Side-chain edits in a minibinder against a Brevibacillus YtzH-like protein

Target, the YtzH-like protein from Brevibacillus: MQDLVQKYEQTVSEEDQLIRSIQTCEEVITLLVDFIYAQNQDCQAEIIREAIEAIHQTESRLRGNLLHTRIEKTLLSAQMKKYIPPVLTS

Starting minibinder, 74 residues: NDNREKYRKQLGILRTAYKNLRDAKKKVEKALEKNEDDEEAAAALEFIISKISDLLDQVVEAIIKLLEKIEEDQ

Predicted complex (target, then binder):
């Protein structure tokens, strides 16, 4: 039981870290788009678009890990519920 | 189930994320070099670079935690 609780808490921590990382990816993309809009130089726009694409790919991969982490969290929660003995009613 | 395959898949995703963020950082650094004379543009690009550096740190931390899980399962 104590090992399951520790693994659950670690998984929640990982979930929180992934959420923050994804939010930062979205913030960076917004900042880069704003920079392109403010600039009137086409050659720099190409470099910034490539950066946006790389960050977008990173966000997509982090969202895949987030899904996996949420599934693990759900399975650990179910395992923890199994350690409550069933009450037999006779 | 098979925790080793699950952890290796997650590790691969994080390694790819690290490489993509590093490449994005390099591209923004190139844009900063071309805008050093524009104080407002340079400040904006430096802020963006700082945020990408924060992401790189978070991915490294996640990689380290995942490696610890792999060692604990052996």
């Amino acid at each position: 039981m104590q090992d399951l609780v520790q693994k659950y808490e670690q998984t929640v921590s990982e979930e929180d870290q992934l959420i923050r990382s994804i939010q930062t990816c979205e913030e960076v993309i917004t900042l880069l788009v704003d920079f392109i809009y403010a600039q009137n130089q086409d050659c720099q726009a190409e470099i910034i678009r490539e950066a946006i694409e790389a960050i977008h790919q990173t966000e997509s991969r982090l969202r895949g890990n987030l899904l996996h982490t949420r599934i693990e969290k759900t399975l650990l929660s179910a395992q923890m519920k199994k350690y409550i003995p069933p009450v037999l009613t006779s | 189930n098979d925790n080793r395959e699950k952890y290796r898949k997650q590790l691969g995703i994080l390694r790819t994320a690290y490489k993509n963020l590093r490449d994005a950082k390099k591209k923004v650094e190139k844009a900063l070099e071309k805008n050093e004379d524009d104080e407002e543009a340079a400040a904006a690009l430096e802020f963006i670079i700082s945020k990408i550096s924060d992401l790189l740190d978070q991915v490294v931390e996640a990689i380290i935690k995942l490696l610890e899980k792999i060692e604990e399962d052996q």

The site was a helical surface of the target, met by two binder helices. Helix 1 ran along the target from Gln44 to Glu72, while helix 2 covered a largely hydrophobic stretch including target Val28, Leu31, Leu32 and Phe35. All structures and binding outcomes here were computed, not measured. Each variant was made from the best design so far, called the parent.

With the starting design as the baseline, K27I lowered predicted affinity for the target. Binder Lys27, on helix 1, had rested against target Glu50 and Ala51 and formed a salt bridge with Glu50. The variant could not be placed reliably, but losing that charge pair was a plausible cost.

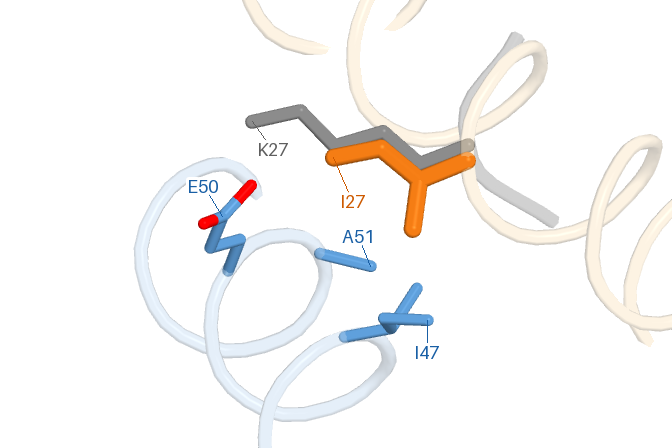
K27I beside target Ile47, Glu50 and Ala51, with the old side chain gray, the new one orange and target residues blue. Only one of the repeated predictions is pictured each time, with dashes for its possible hydrogen bonds; a bond that most other predictions lack is treated as absent in the text.

When L45F went ahead, the parent was predicted to be by far the better binder. Binder Leu45, on helix 2, had leaned on target Phe35. Aromatic rings can pack well together, yet no dependable complex emerged, suggesting that a ring did not fit the space leucine occupied.

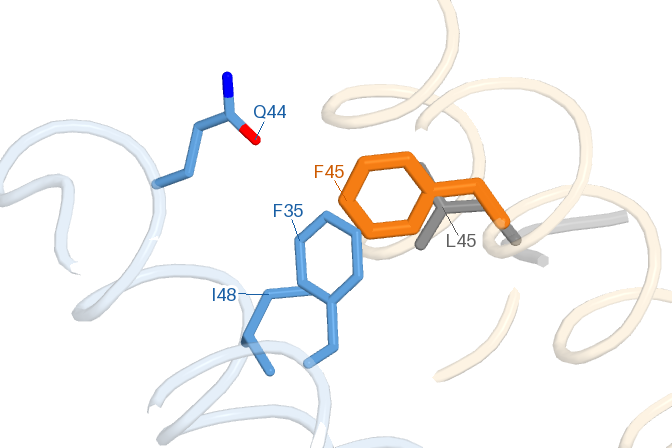
L45F with target Phe35, Gln44 and Ile48.

For L45W, the predicted consequence was much worse binding. Tryptophan put a still larger ring in place of the leucine touching target Phe35, and the binder's position was again uncertain. Both results pointed to a limit on size or shape here.

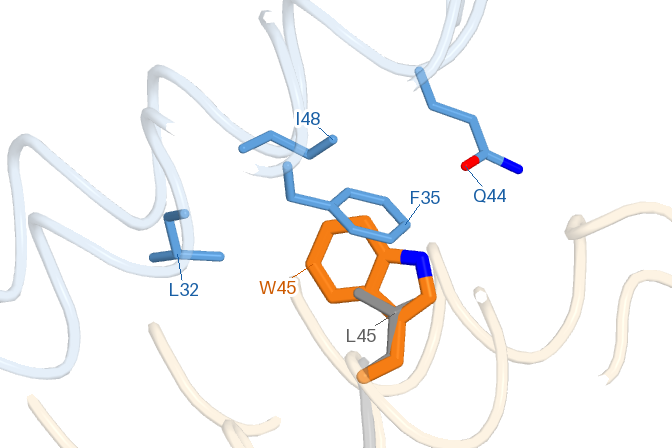
L45W with target Leu32, Phe35, Gln44 and Ile48.

After K27R, the binder was expected to hold the target more loosely than the parent did. Arginine kept the positive charge that had paired with target Glu50, but gave no trustworthy bound structure. Since isoleucine had also fallen short, lysine's slender, flexible shape may have mattered along with its charge.

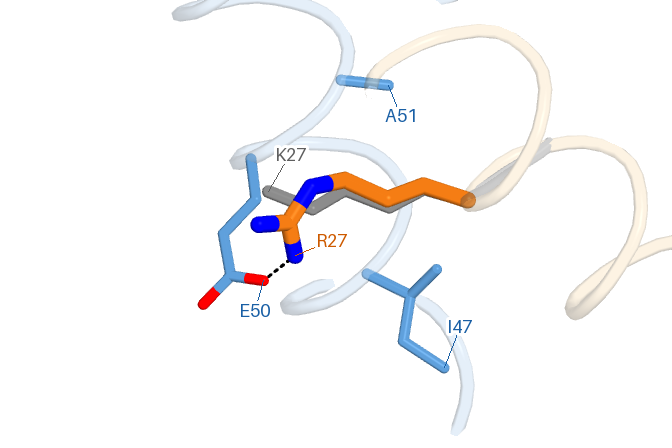
K27R with target Ile47, Glu50 and Ala51.

Relative to the parent, A31V reduced computed affinity. Binder Ala31, on helix 1, had only grazed target Gln44 and Ile48. Valine settled against target Phe35, Ile47 and Ile48, while binder Lys34 lost its contact with target Gln44. The branched side chain may have nudged the helices out of their fit, offsetting the added hydrophobic contact.

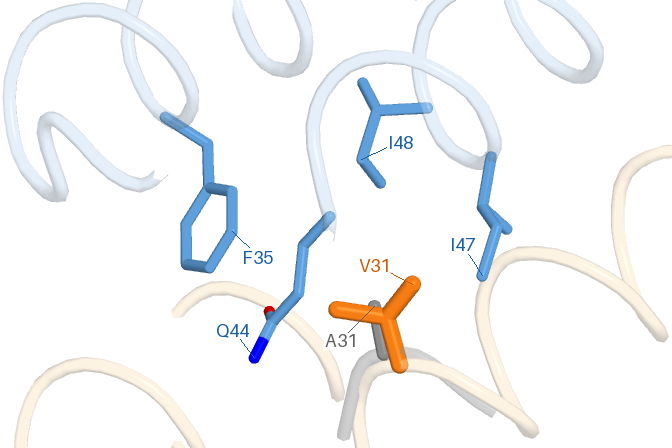
A31V with target Phe35, Gln44, Ile47 and Ile48.

Making Q10H left the parent as the better predicted binder. Binder Gln10, on helix 1, had lain against target Asn65 and His68. No reliable arrangement was found with histidine, whose rigid ring perhaps suited these polar neighbours less well than a flexible side chain ending in an amide.

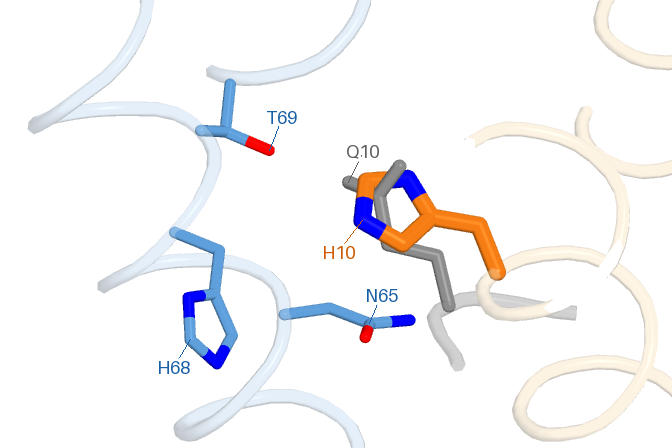
Q10H with target Asn65, His68 and Thr69.

In the case of A41L, modelled binding worsened sharply. Binder Ala41, on helix 2, had sat against target Phe35. The variant's docking was unresolved, so crowding was only an inference: where a methyl group already reaches the target, leucine may have nowhere to go.

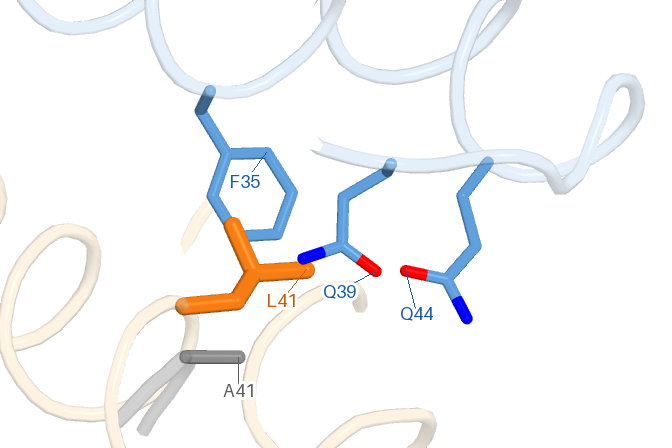
A41L laid onto the parent's pose, with target Phe35, Gln39 and Gln44.

After K34Q, the binder was predicted to grip the target more tightly than the parent did. Glutamine at this helix 1 position touched target Gln44 as lysine had, and binder Lys30 gained a contact with target Ile47. Removing a charge from a lysine-rich stretch may have helped the neighbouring side chains settle. This variant became the parent.

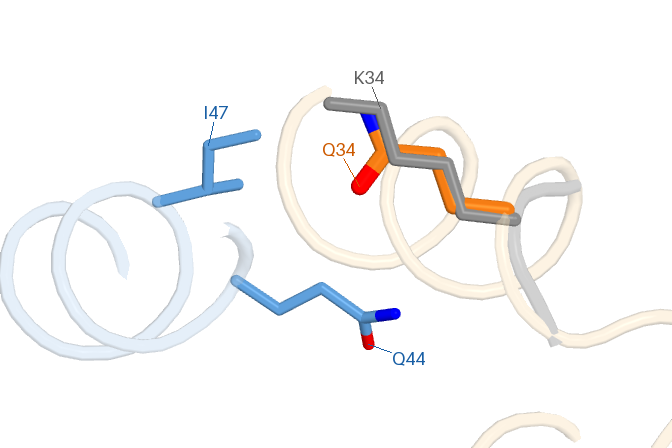
K34Q with target Gln44 and Ile47.

Against the new parent, K51L greatly lowered predicted affinity. Binder Lys51, on helix 2, had formed a salt bridge with target Glu27. The variant had no well-defined position on the target. Leucine cannot pair with a carboxylate, which probably contributed to the loss.

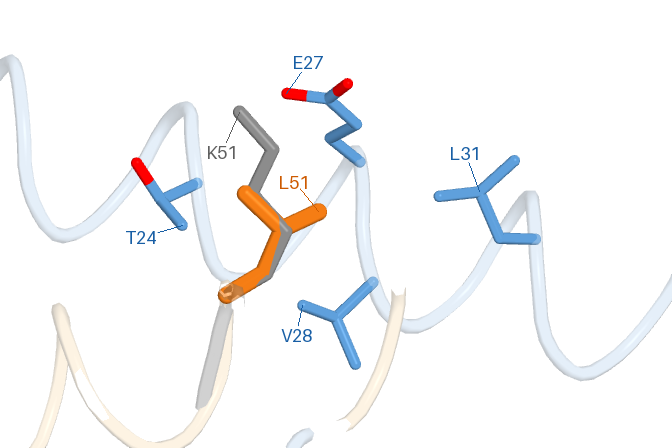
K51L with target Thr24, Glu27, Val28 and Leu31.

With I48L in place, the variant fell far behind the parent in computed binding. Binder Ile48, on helix 2, had nestled against target Leu31 and Leu32, whereas leucine yielded no credible complex. The two side chains share a volume and differ in where they branch, so this patch appeared sensitive to shape.

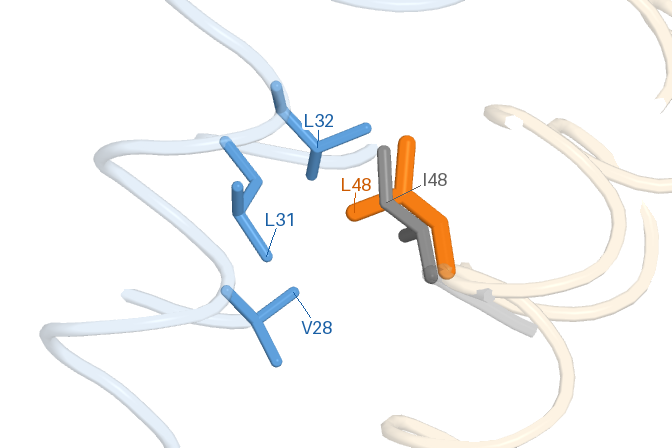
I48L with target Val28, Leu31 and Leu32.

The predicted effect of A41G was weaker binding. Binder Ala41 had pressed its methyl group against target Phe35, and glycine scarcely reached the ring. Glycine also tends to destabilize helices. Together with the leucine result, this suggested that alanine was about the right size.

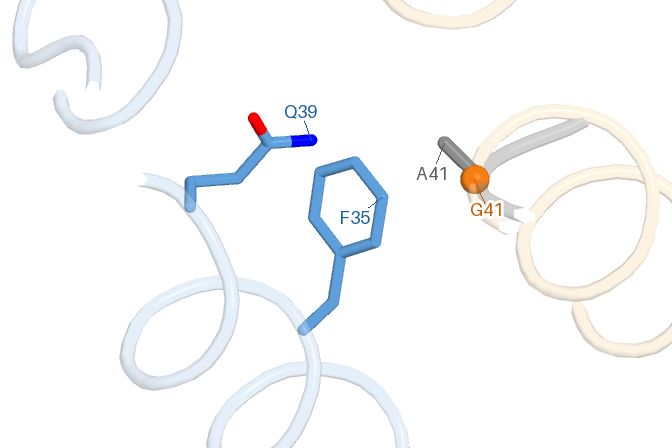
A41G with target Phe35 and Gln39.

After K30M, the modelled hold on the target was much looser than the parent's. Binder Lys30, on helix 1, had lain against target Ile47. Methionine would ordinarily suit such a hydrophobic partner, but the variant could not be docked with confidence, and the contacts did not explain why.

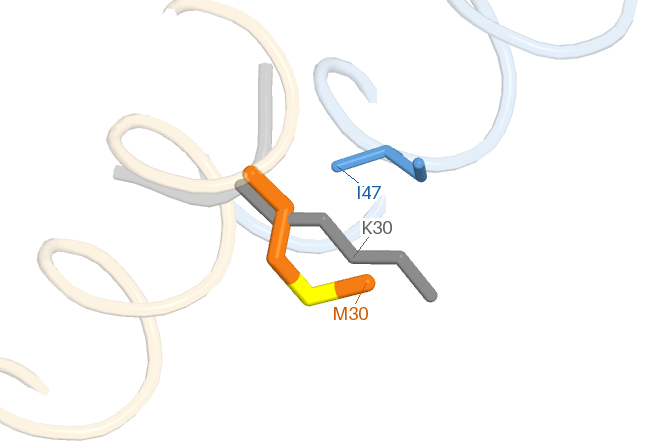
K30M with target Ile47.

Tried again on the parent carrying Gln34, L45W cut predicted affinity steeply. Binder Leu45 had still been in contact with target Phe35, and tryptophan once more left the binding mode uncertain. The edit on helix 1 had apparently made no room for a large ring.

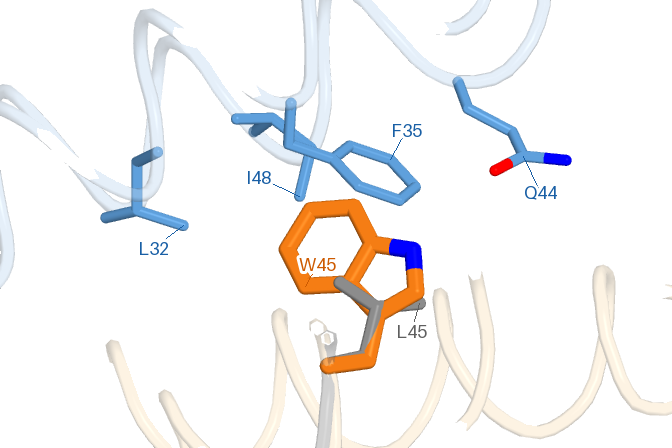
L45W laid onto the parent's pose, with target Leu32, Phe35, Gln44 and Ile48.

Once N35Q was made, the parent remained much the stronger predicted binder. Binder Asn35, at the end of helix 1, had hydrogen-bonded to target Gln44, and glutamine did too. The contacts therefore did not account for the drop, although the longer side chain may have made that bond with more strain.

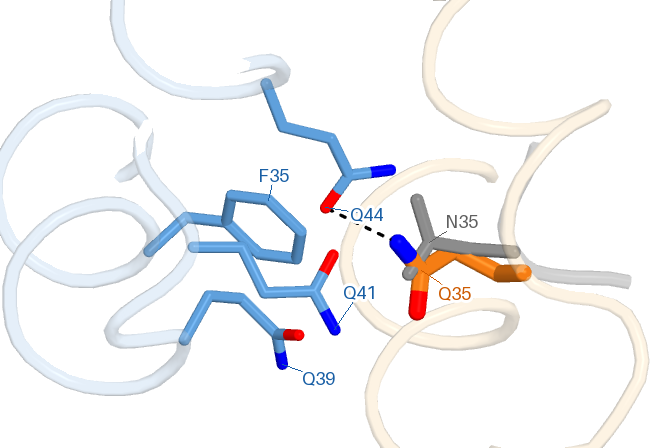
N35Q with target Phe35, Gln39, Gln41 and Gln44.

As for V28F, computed binding became far worse. Binder Val28, on helix 1, had only brushed target Leu32 and Ala51. Phenylalanine produced no convincing placement, so that light contact probably did not signal a cavity large enough for a ring.

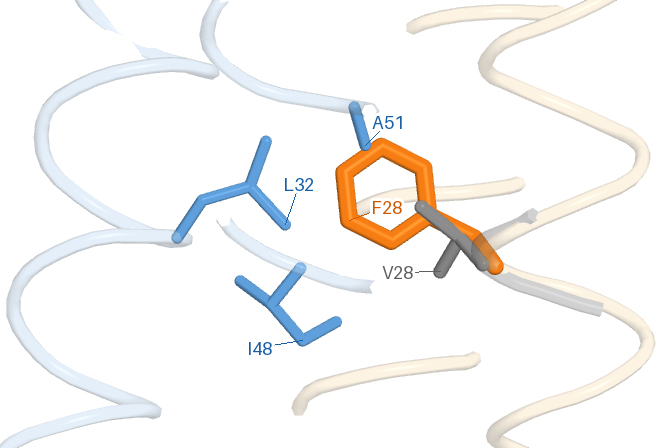
V28F laid onto the parent's pose, with target Leu32, Ile48 and Ala51.

After I13N, the binder was expected to hold the target far more tightly than the parent did. Binder Ile13, on helix 1, had presented a hydrocarbon side chain to target Arg61 and Asn65. Asparagine stayed against both and added hydrogen bonds to them. Its amide can both donate and accept such bonds, which likely made it a better match for this polar patch. The edit was kept.

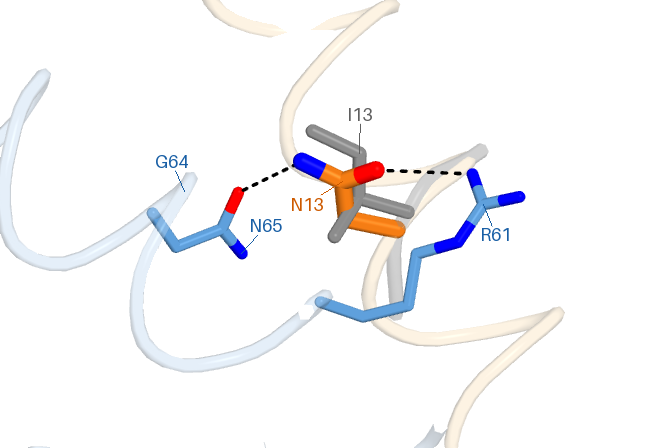
I13N with target Arg61, Gly64 and Asn65.

The best design overall carried K34Q and I13N and was predicted to bind far better than the starting design.

Final sequence: NDNREKYRKQLGNLRTAYKNLRDAKKKVEKALEQNEDDEEAAAALEFIISKISDLLDQVVEAIIKLLEKIEEDQ

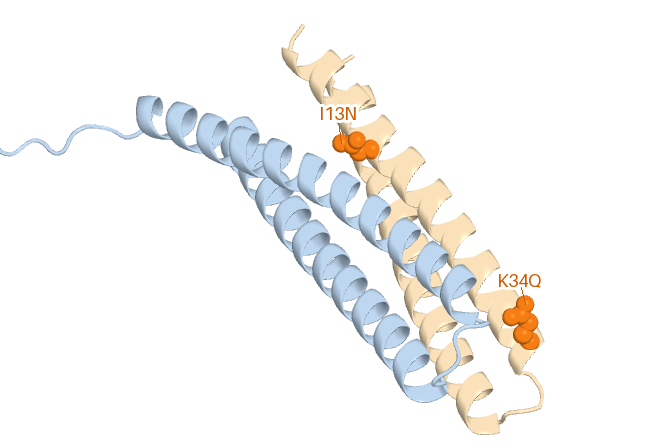
The whole final complex, with the target pale blue, the binder pale orange and the side chains changed by I13N and K34Q as orange spheres.

The predictions favored a binder that met this target's polar patches with polar side chains. Binder Asn13 was the clearest case, hydrogen-bonding to target Arg61 and Asn65, with glutamine preferred to histidine at nearby binder position 10. Near target Gln44, they favored the short amide of binder Asn35 and a neutral Gln34, although Gln34 was no longer a clear contact in the final complex. Binder Lys27 and Lys51 supplied the salt bridges to target Glu50 and Glu27, respectively, and binder Lys30 was preferred to methionine beside target Ile47.

On the hydrophobic surface, the predictions favored closely fitted aliphatic side chains: binder Ala41 and Leu45 against target Phe35, and binder Ile48 against target Leu31 and Leu32. They argued against adding bulk at binder positions 28, 31, 41 and 45, trimming Ala41 to glycine, or making the lysines at 27, 30 and 51 hydrophobic. Even the conservative edits K27R, N35Q and I48L lowered predicted affinity, suggesting that length and branching mattered as well as chemical class.